# A nanobody against a Bacillaceae receiver domain

The starting design was a 117-residue nanobody (VHH), modelled against a helix and a neighbouring strand of the cyclic-phosphate processing Receiver domain-containing protein from Bacillaceae.

Target sequence: MKLFVDDTRPVPYGFLLANSADEAISLCEQHHFDLISLDFNLGFRKKTGLDFIKEFINRGLYVAHINIHSDDQIDVRYIIEEINLAIIEGKLNKEMMITRISY

Starting design: QLQLVESGGGLVQAGGSLRLSCTASGSTDAMGWFRQGPGKEREFVAVIFLASDSTYYVDSVKGRFTISRDNAKNTLYLQMNSLKSEDTAVYYCAASGSDDLLIFNYWGKGTRVTVSS

Folding the sequences together gives this model.
Amino acid sequence: MKLFVDDTRPVPYGFLLANSADEAISLCEQHHFDLISLDFNLGFRKKTGLDFIKEFINRGLYVAHINIHSDDQIDVRYIIEEINLAIIEGKLNKEMMITRISY
Amino acid sequence: QLQLVESGGGLVQAGGSLRLSCTASGSTDAMGWFRQGPGKEREFVAVIFLASDSTYYVDSVKGRFTISRDNAKNTLYLQMNSLKSEDTAVYYCAASGSDDLLIFNYWGKGTRVTVSS
């Protein structure tokens, strides 16, 4: 299964959609995903893709492949830093796949 | 290719201080220090992330070691205070390039730190 976390873009074929960080967490607790594709900006004054990834890690959830489809380079760097800190701490596998594919 | 050059290693007595430097040849998104003691595997020491300006340390060095960076010089520092014999190791600078998704793809050759009793 593949998860697409975005509040505005159309969901790509073969993906399940989450429109918010909280919905994405709920789906990750109910389903096993092979790929999660994240946007940073999930709406004005709403939790972000960074908030999602922090909570995902804090709950001990796991995925083999994270994609980041946000356009803003600084937003992407924040997410990358959080993932890499989790790898350093042993909370994520250092062999996980990270990509920047646009769907 | 990003190149990293460490300096500042040497012999120091227990309780002493030493400052390591690492100069990067280009832009980085993260820089950190690892060390390898005699007969041990390489272990993480400290990291600084450029975007968040956040730092993280292994528990055994917290309060004694300080990581910092001079962005103008592309230079990473490790201030090591209250040194112990177990801090004896080859210290490696590591970095992520500005386009890298995983950290620590680039490594220096290392600088030796020996802490004598």
């Amino acid at each position: 299964m593949k998860l697409f976390v975005d509040d505005t873009r159309p969901v790509p074929y073969g993906f399940l959609l989450a429109n918010s960080a909280d919905e994405a967490i709920s789906l990750c607790e109910q389903h096993h995903f092979d790929l999660i594709s994240l946007d940073f900006n999930l709406g004005f004054r709403k939790k972000t893709g960074l908030d999602f990834i922090k909570e995902f890690i804090n709950r001990g959830l796991y995925v083999a492949h994270i994609n980041i489809h946000s356009d803003d380079q600084i937003d992407v760097r924040y997410i990358i830093e959080e993932i890499n800190l989790a790898i350093i701490e042993g909370k994520l596998n250092k062999e996980m796949m990270i990509t920047r594919i646009s769907y | 290719q990003l190149q990293l050059v460490e300096s500042g290693g040497g012999l120091v007595q227990a309780g002493g201080s030493l400052r390591l430097s690492c100069t990067a040849s280009g832009s980085t998104d993260a820089m950190g220090w690892f060390r390898q003691g005699p007969g041990k595997e390489r272990e993480f020491v400290a990291v600084i992330f450029l975007a968040s300006d956040s730092t993280y340390y292994v528990d055994s060095v917290k309060g004694r070691f300080t990581i910092s960076r001079d962005n103008a010089k592309n230079t990473l520092y490790l201030q090591m205070n209250s040194l112990k014999s177990e801090d004896t190791a080859v210290y490696y600078c590591a970095a992520s390039g500005s386009d890298d998704l995983l950290i620590f793809n680039y490594w220096g050759k290392g600088t030796r730190v020996t802490v004598s009793s």

Residues are numbered sequentially along each chain, not by an antibody scheme. All structures and binding outcomes here were computed, with no experimental measurement behind them.

At one end of the helix, binder Asp29 formed a salt bridge with target Arg77, while binder Ala51 and Ser52 hydrogen-bonded to target Glu81. Further along, binder Phe49 and Tyr56 covered target Leu85, and binder Phe44, Ile103 and Phe104 gathered around target Ile88. Binder Leu101 reached across to the strand at target Ile98. Each variant carried replacements in the best binder so far, called the template.

## The helix around target Glu81

S52N replaced a serine that lay against target Tyr78 and hydrogen-bonded to Glu81 through both backbone and side chain. The prediction was that it may render the binder far less potent than the template. No reliable pose emerged, but the longer amide probably could not reproduce the close fit of the hydroxyl.

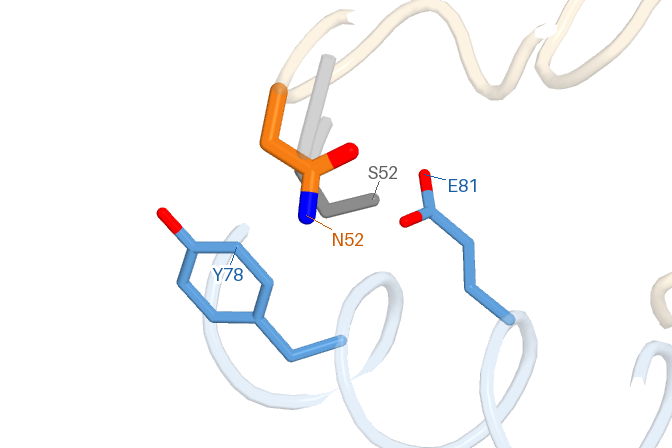
S52N laid onto the template's pose, with the old side chain gray, the new one orange, and target Tyr78 and Glu81 blue. These views use one predicted model apiece and draw its polar contacts as dashes; the text follows the consensus of the predictions, so the two can differ.

A51I enlarged an alanine that touched target Arg77 and Tyr78 and bonded to Glu81 through its backbone. Of the two, template and variant, neither was predicted to be clearly the better binder, and the template was retained. Isoleucine additionally reached target Ile74, and binder Ser98 gained a backbone hydrogen bond to target Arg77. The cost of accommodating more bulk may have offset these gains.

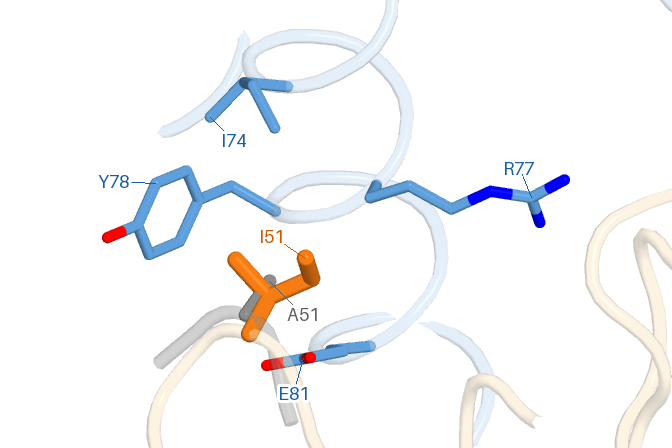
A51I beside target Ile74, Arg77, Tyr78 and Glu81.

Next came F49W, at a phenylalanine resting on target Glu81 and Leu85. Relative to the template, predicted affinity was lowered. The variant could not be placed with confidence; the indole may have been too large for the site.

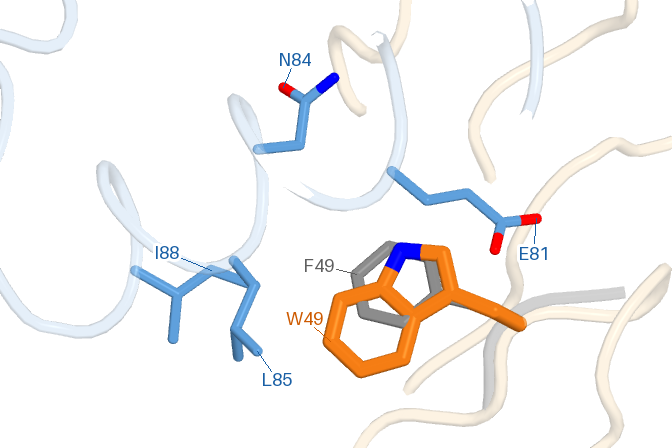
F49W laid onto the template's pose, with target Glu81, Asn84, Leu85 and Ile88.

F49Y added a hydroxyl to the same ring over target Glu81 and Leu85. The computation classed it as strongly affinity-reducing. There was no dependable pose to inspect, although burying a hydroxyl without a suitable partner could account for the loss.

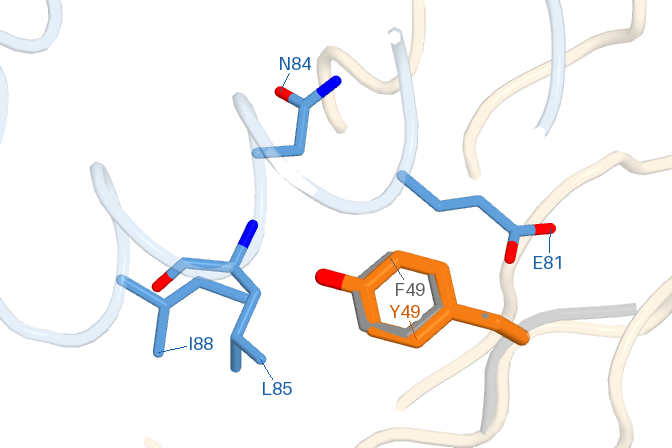
F49Y overlaid on the template's pose, near target Glu81, Asn84, Leu85 and Ile88.

D29K+S52D+I103L changed the aspartate paired with target Arg77, the serine bonded to target Glu81, and an isoleucine touching target Asn84 and Ile88. Following these replacements, predicted binding was greatly reduced, and the pose was uncertain. Lysine near arginine and aspartate near glutamate could both cause repulsion, but the individual effects were not separated.

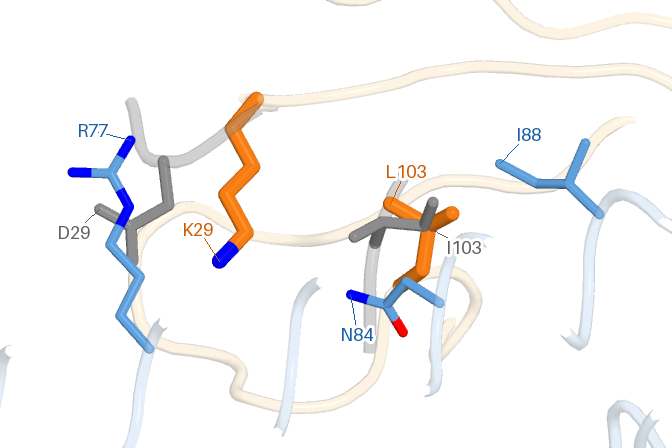
I103L and D29K with target Arg77, Asn84 and Ile88.

A51V put a small branched side chain in place of the alanine beside target Arg77 and Tyr78. The prediction was that it may render the binder far more potent than the template, and the variant became the new template. Val51 kept the alanine's contacts and added packing against target Glu81. Binder Val47 now met target Ile88, and binder Asp29 touched target Glu81 despite their like charges, while binder Ile103 lost its backbone bond to target Asn84. Valine plausibly filled a shallow space that alanine underfilled and isoleucine crowded.

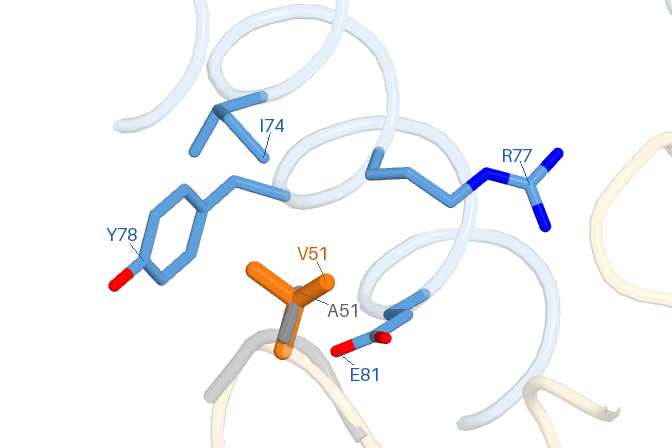
A51V among target Ile74, Arg77, Tyr78 and Glu81.

## From target Ile88 to Arg77

V47P+G97A+I103E altered a valine on target Ile88, a glycine grazing target Arg77, and the isoleucine on target Asn84 and Ile88. Of the two, the template was predicted to be the better binder by far. Pro47 still touched target Ile88, but Ala97 and Glu103 made no lasting contact, and binder Asp29 and Val51 lost their packing against target Glu81. A charge beside a hydrophobic patch or an altered backbone could each have contributed.

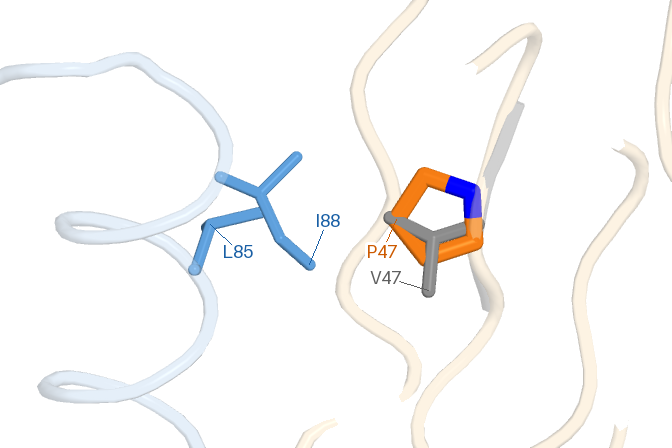
V47P with target Leu85 and Ile88.

Next came L50R, at a leucine that only brushed target Glu81. Relative to the template, predicted affinity was raised, and the replacement was carried forward. Arg50 made a backbone hydrogen bond to target Glu81. No salt bridge appeared, so the gain may have come from a better-seated loop or a general attraction to the nearby acid.

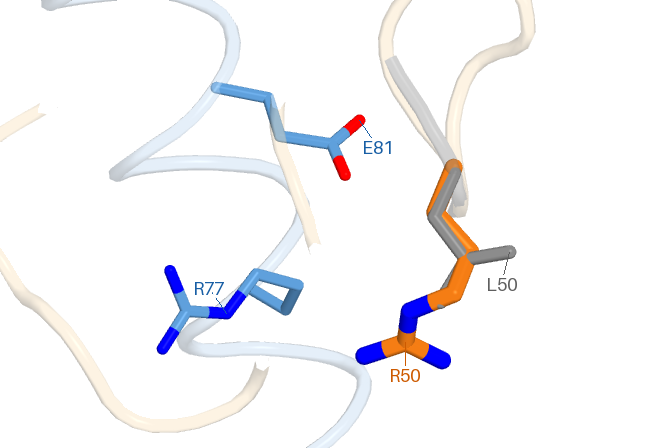
L50R near target Arg77 and Glu81.

V51M lengthened the valine nestled against target Arg77, Tyr78 and Glu81. Its computed classification was affinity-reducing. Methionine kept the same partners and backbone bond, so the contacts did not explain the loss. A long, flexible chain may have cost more to hold in place.

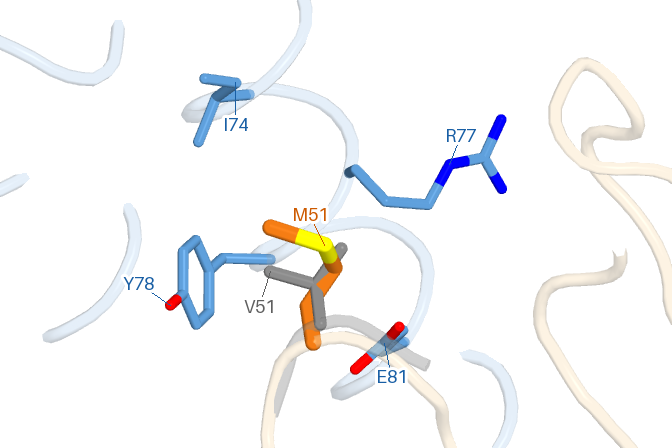
V51M beside target Ile74, Arg77, Tyr78 and Glu81.

I103P replaced the isoleucine lying on target Asn84 and Ile88. Following this replacement, predicted binding was essentially unaltered, and the template kept isoleucine. Proline touched both residues too. It cannot donate a backbone hydrogen bond, but the template had already lost the bond at this position, which may explain the tolerance.

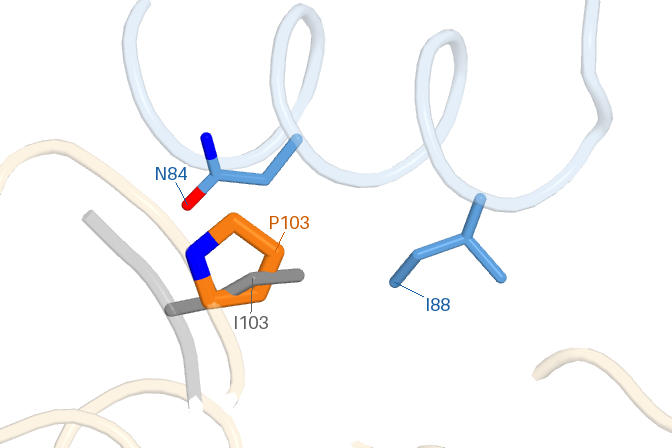
I103P with target Asn84 and Ile88.

D100W replaced a binder aspartate whose backbone bonded to target Arg77. The prediction was that it may leave the binder far less potent than the template. Tryptophan spread over target Gln73, Val76, Arg77 and Ile80, but Arg77 lost its salt bridge and packing with binder Asp29 and its bonds to the backbone at binder positions 98 and 100. The added surface apparently could not repay the loss of that polar network.

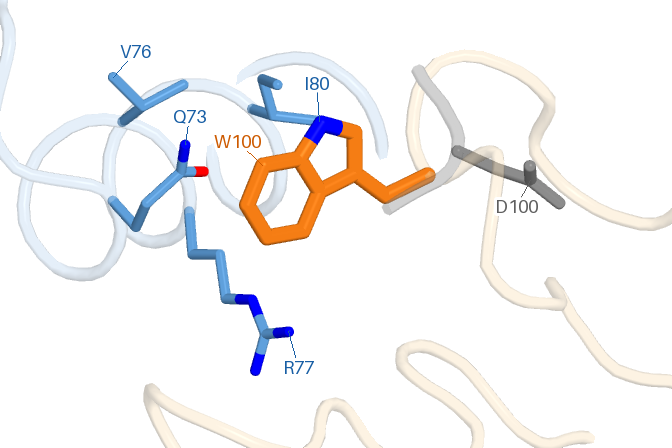
D100W against target Gln73, Val76, Arg77 and Ile80.

## The middle of the helix and target Leu85

F49K+S98Y+F104Y changed the ring now lying across target Glu81, Asn84 and Leu85, a serine whose backbone bonded to target Arg77, and a phenylalanine on target Ile88. Between template and variant, the template was much the better predicted binder. No trustworthy pose was obtained. Losing Phe49 was a plausible cause, given the single replacements there, though the other changes may have contributed.

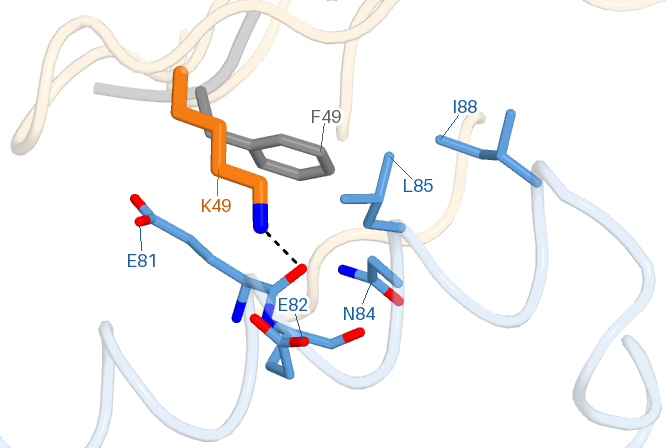
F49K with target Glu81, Glu82, Asn84, Leu85 and Ile88.

Next came F49Q, exchanging the ring on target Glu81, Asn84 and Leu85 for an amide. Relative to the template, predicted affinity was sharply lowered, and the binder's placement was unresolved. Together with the tryptophan and tyrosine variants, this suggested a site suited to both the size and the nonpolar character of phenylalanine.

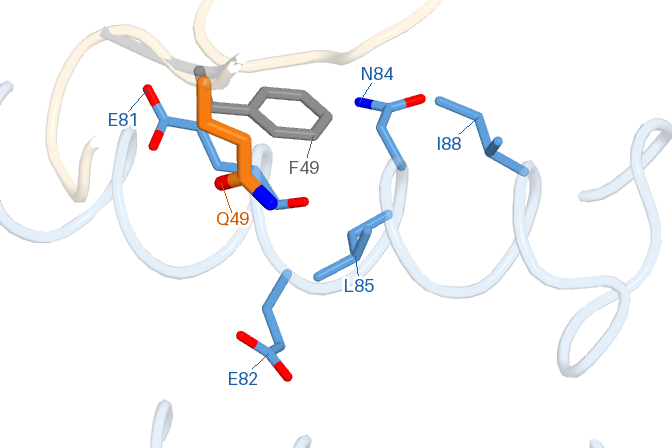
F49Q laid onto the template's pose, with target Glu81, Glu82, Asn84, Leu85 and Ile88.

V51D introduced an acid where valine contacted target Arg77, Tyr78 and Glu81. The computation classed it as strongly affinity-reducing, with no reliable pose. Aspartate probably gave up nonpolar packing while bringing a negative charge close to target Glu81.

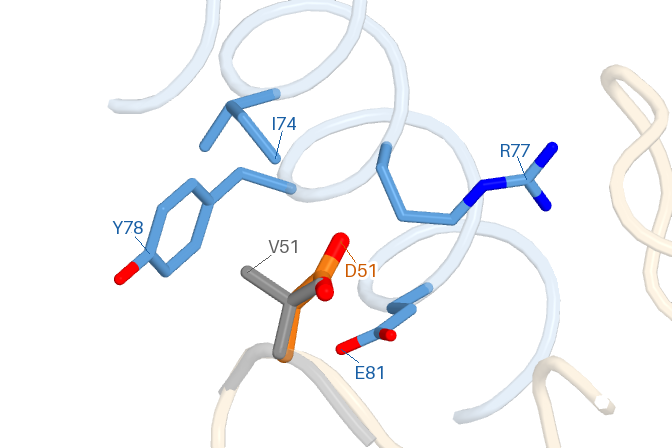
V51D overlaid on the template's pose, beside target Ile74, Arg77, Tyr78 and Glu81.

Y56H+D100V+F104W altered a tyrosine spanning target Leu85, Ile88 and Glu89, the aspartate bonded through its backbone to target Arg77, and the phenylalanine on target Ile88. Following these replacements, predicted binding was reduced. Val100 and Trp104 preserved their predecessors' contacts, whereas His56 no longer reached target Ile88. Thinner coverage of that patch was one possible cause, although it was not tested alone.

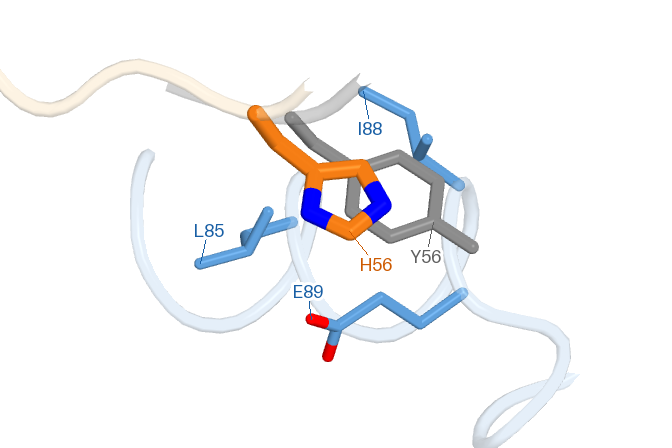
Y56H with target Leu85, Ile88 and Glu89.

F49Y+Y56N+I103S changed two rings that shared target Leu85 and the isoleucine on target Asn84 and Ile88. The prediction was that the combination may render the binder far less potent than the template. Its pose remained uncertain. F49Y had already fared badly alone, and the two smaller polar residues probably removed further packing.

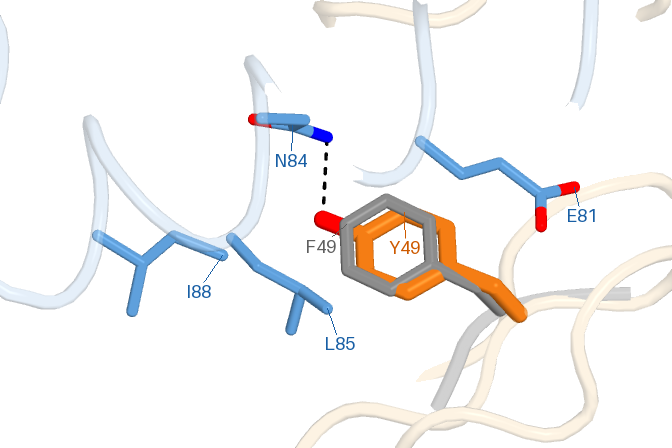
F49Y near target Glu81, Asn84, Leu85 and Ile88.

## The rim and the neighbouring strand

D29L+S52R+I103L replaced the salt-bridge partner of target Arg77, the serine bonded to target Glu81, and the isoleucine on target Asn84 and Ile88. Of the two designs, the template was expected to bind far better. Arg52 gained a salt bridge to target Glu82, and Leu103 a backbone bond to target Asn84. However, the target's Arg77 lost its salt bridge and its bond to binder Asp100, Glu81 lost the serine hydroxyl, Asn84 lost binder Phe49, and Ile88 lost binder positions 47 and 103. These combined losses seemed to outweigh the new bonds.

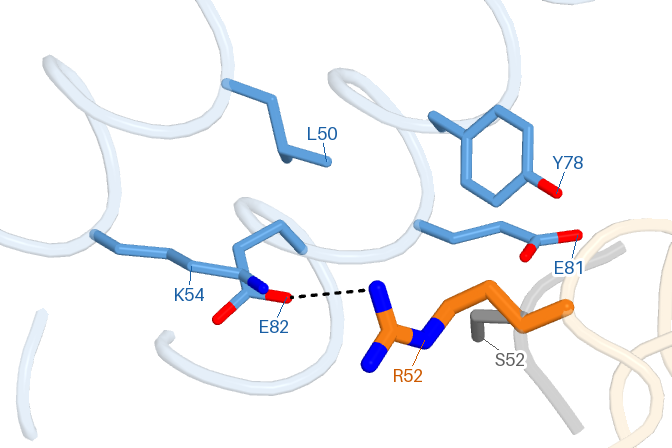
S52R with target Leu50, Lys54, Tyr78, Glu81 and Glu82.

Next came D53G+S98E+L102Y. In the template, binder Asp53 and Leu102 had no persistent target contact, and the backbone of Ser98 bonded to target Arg77. Relative to the template, predicted affinity was raised, and all three replacements were kept. Gly53 only grazed target Glu81, Glu98 retained the backbone bond, and Tyr102 lay against target Ile98 and hydrogen-bonded to its backbone. That hold on the strand, one less acid near target Glu81, or an added acid near target Arg77 could each have helped.

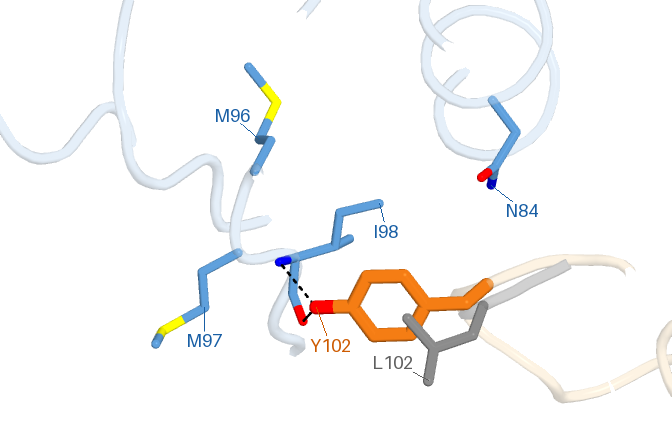
L102Y with target Asn84, Met96, Met97 and Ile98.

## The whole interface

The best design carried L50R+A51V+D53G+S98E+L102Y. It was predicted to bind far better than the starting design, with a confidently modelled interface.

Final design: QLQLVESGGGLVQAGGSLRLSCTASGSTDAMGWFRQGPGKEREFVAVIFRVSGSTYYVDSVKGRFTISRDNAKNTLYLQMNSLKSEDTAVYYCAASGEDDLYIFNYWGKGTRVTVSS

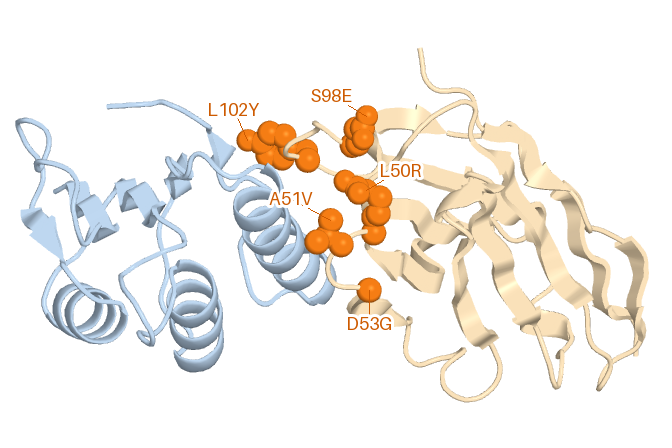
The final complex, with the target pale blue, the binder pale orange, and side chains that differ from the start as orange spheres.

The predictions favored a close fit around target Glu81: phenylalanine at binder position 49, a compact valine at 51, and serine at 52, with the backbone of Arg50 adding a hydrogen bond. They also favored keeping target Arg77 paired with binder Asp29 and with the backbone at binder positions 98 and 100. Target Leu85 and Ile88 were best covered by aromatic or nonpolar binder residues such as Tyr56, Phe104 and either isoleucine or proline at 103. Binder Leu101 and Tyr102 held the strand, although the first was never varied and the second arrived with other replacements.

The changes to avoid, on these predictions, were larger or more polar residues at binder position 49, long or acidic ones at 51, replacement of the Ser52 hydroxyl, and bulk at 100 that gains contact at the expense of the bonds to target Arg77.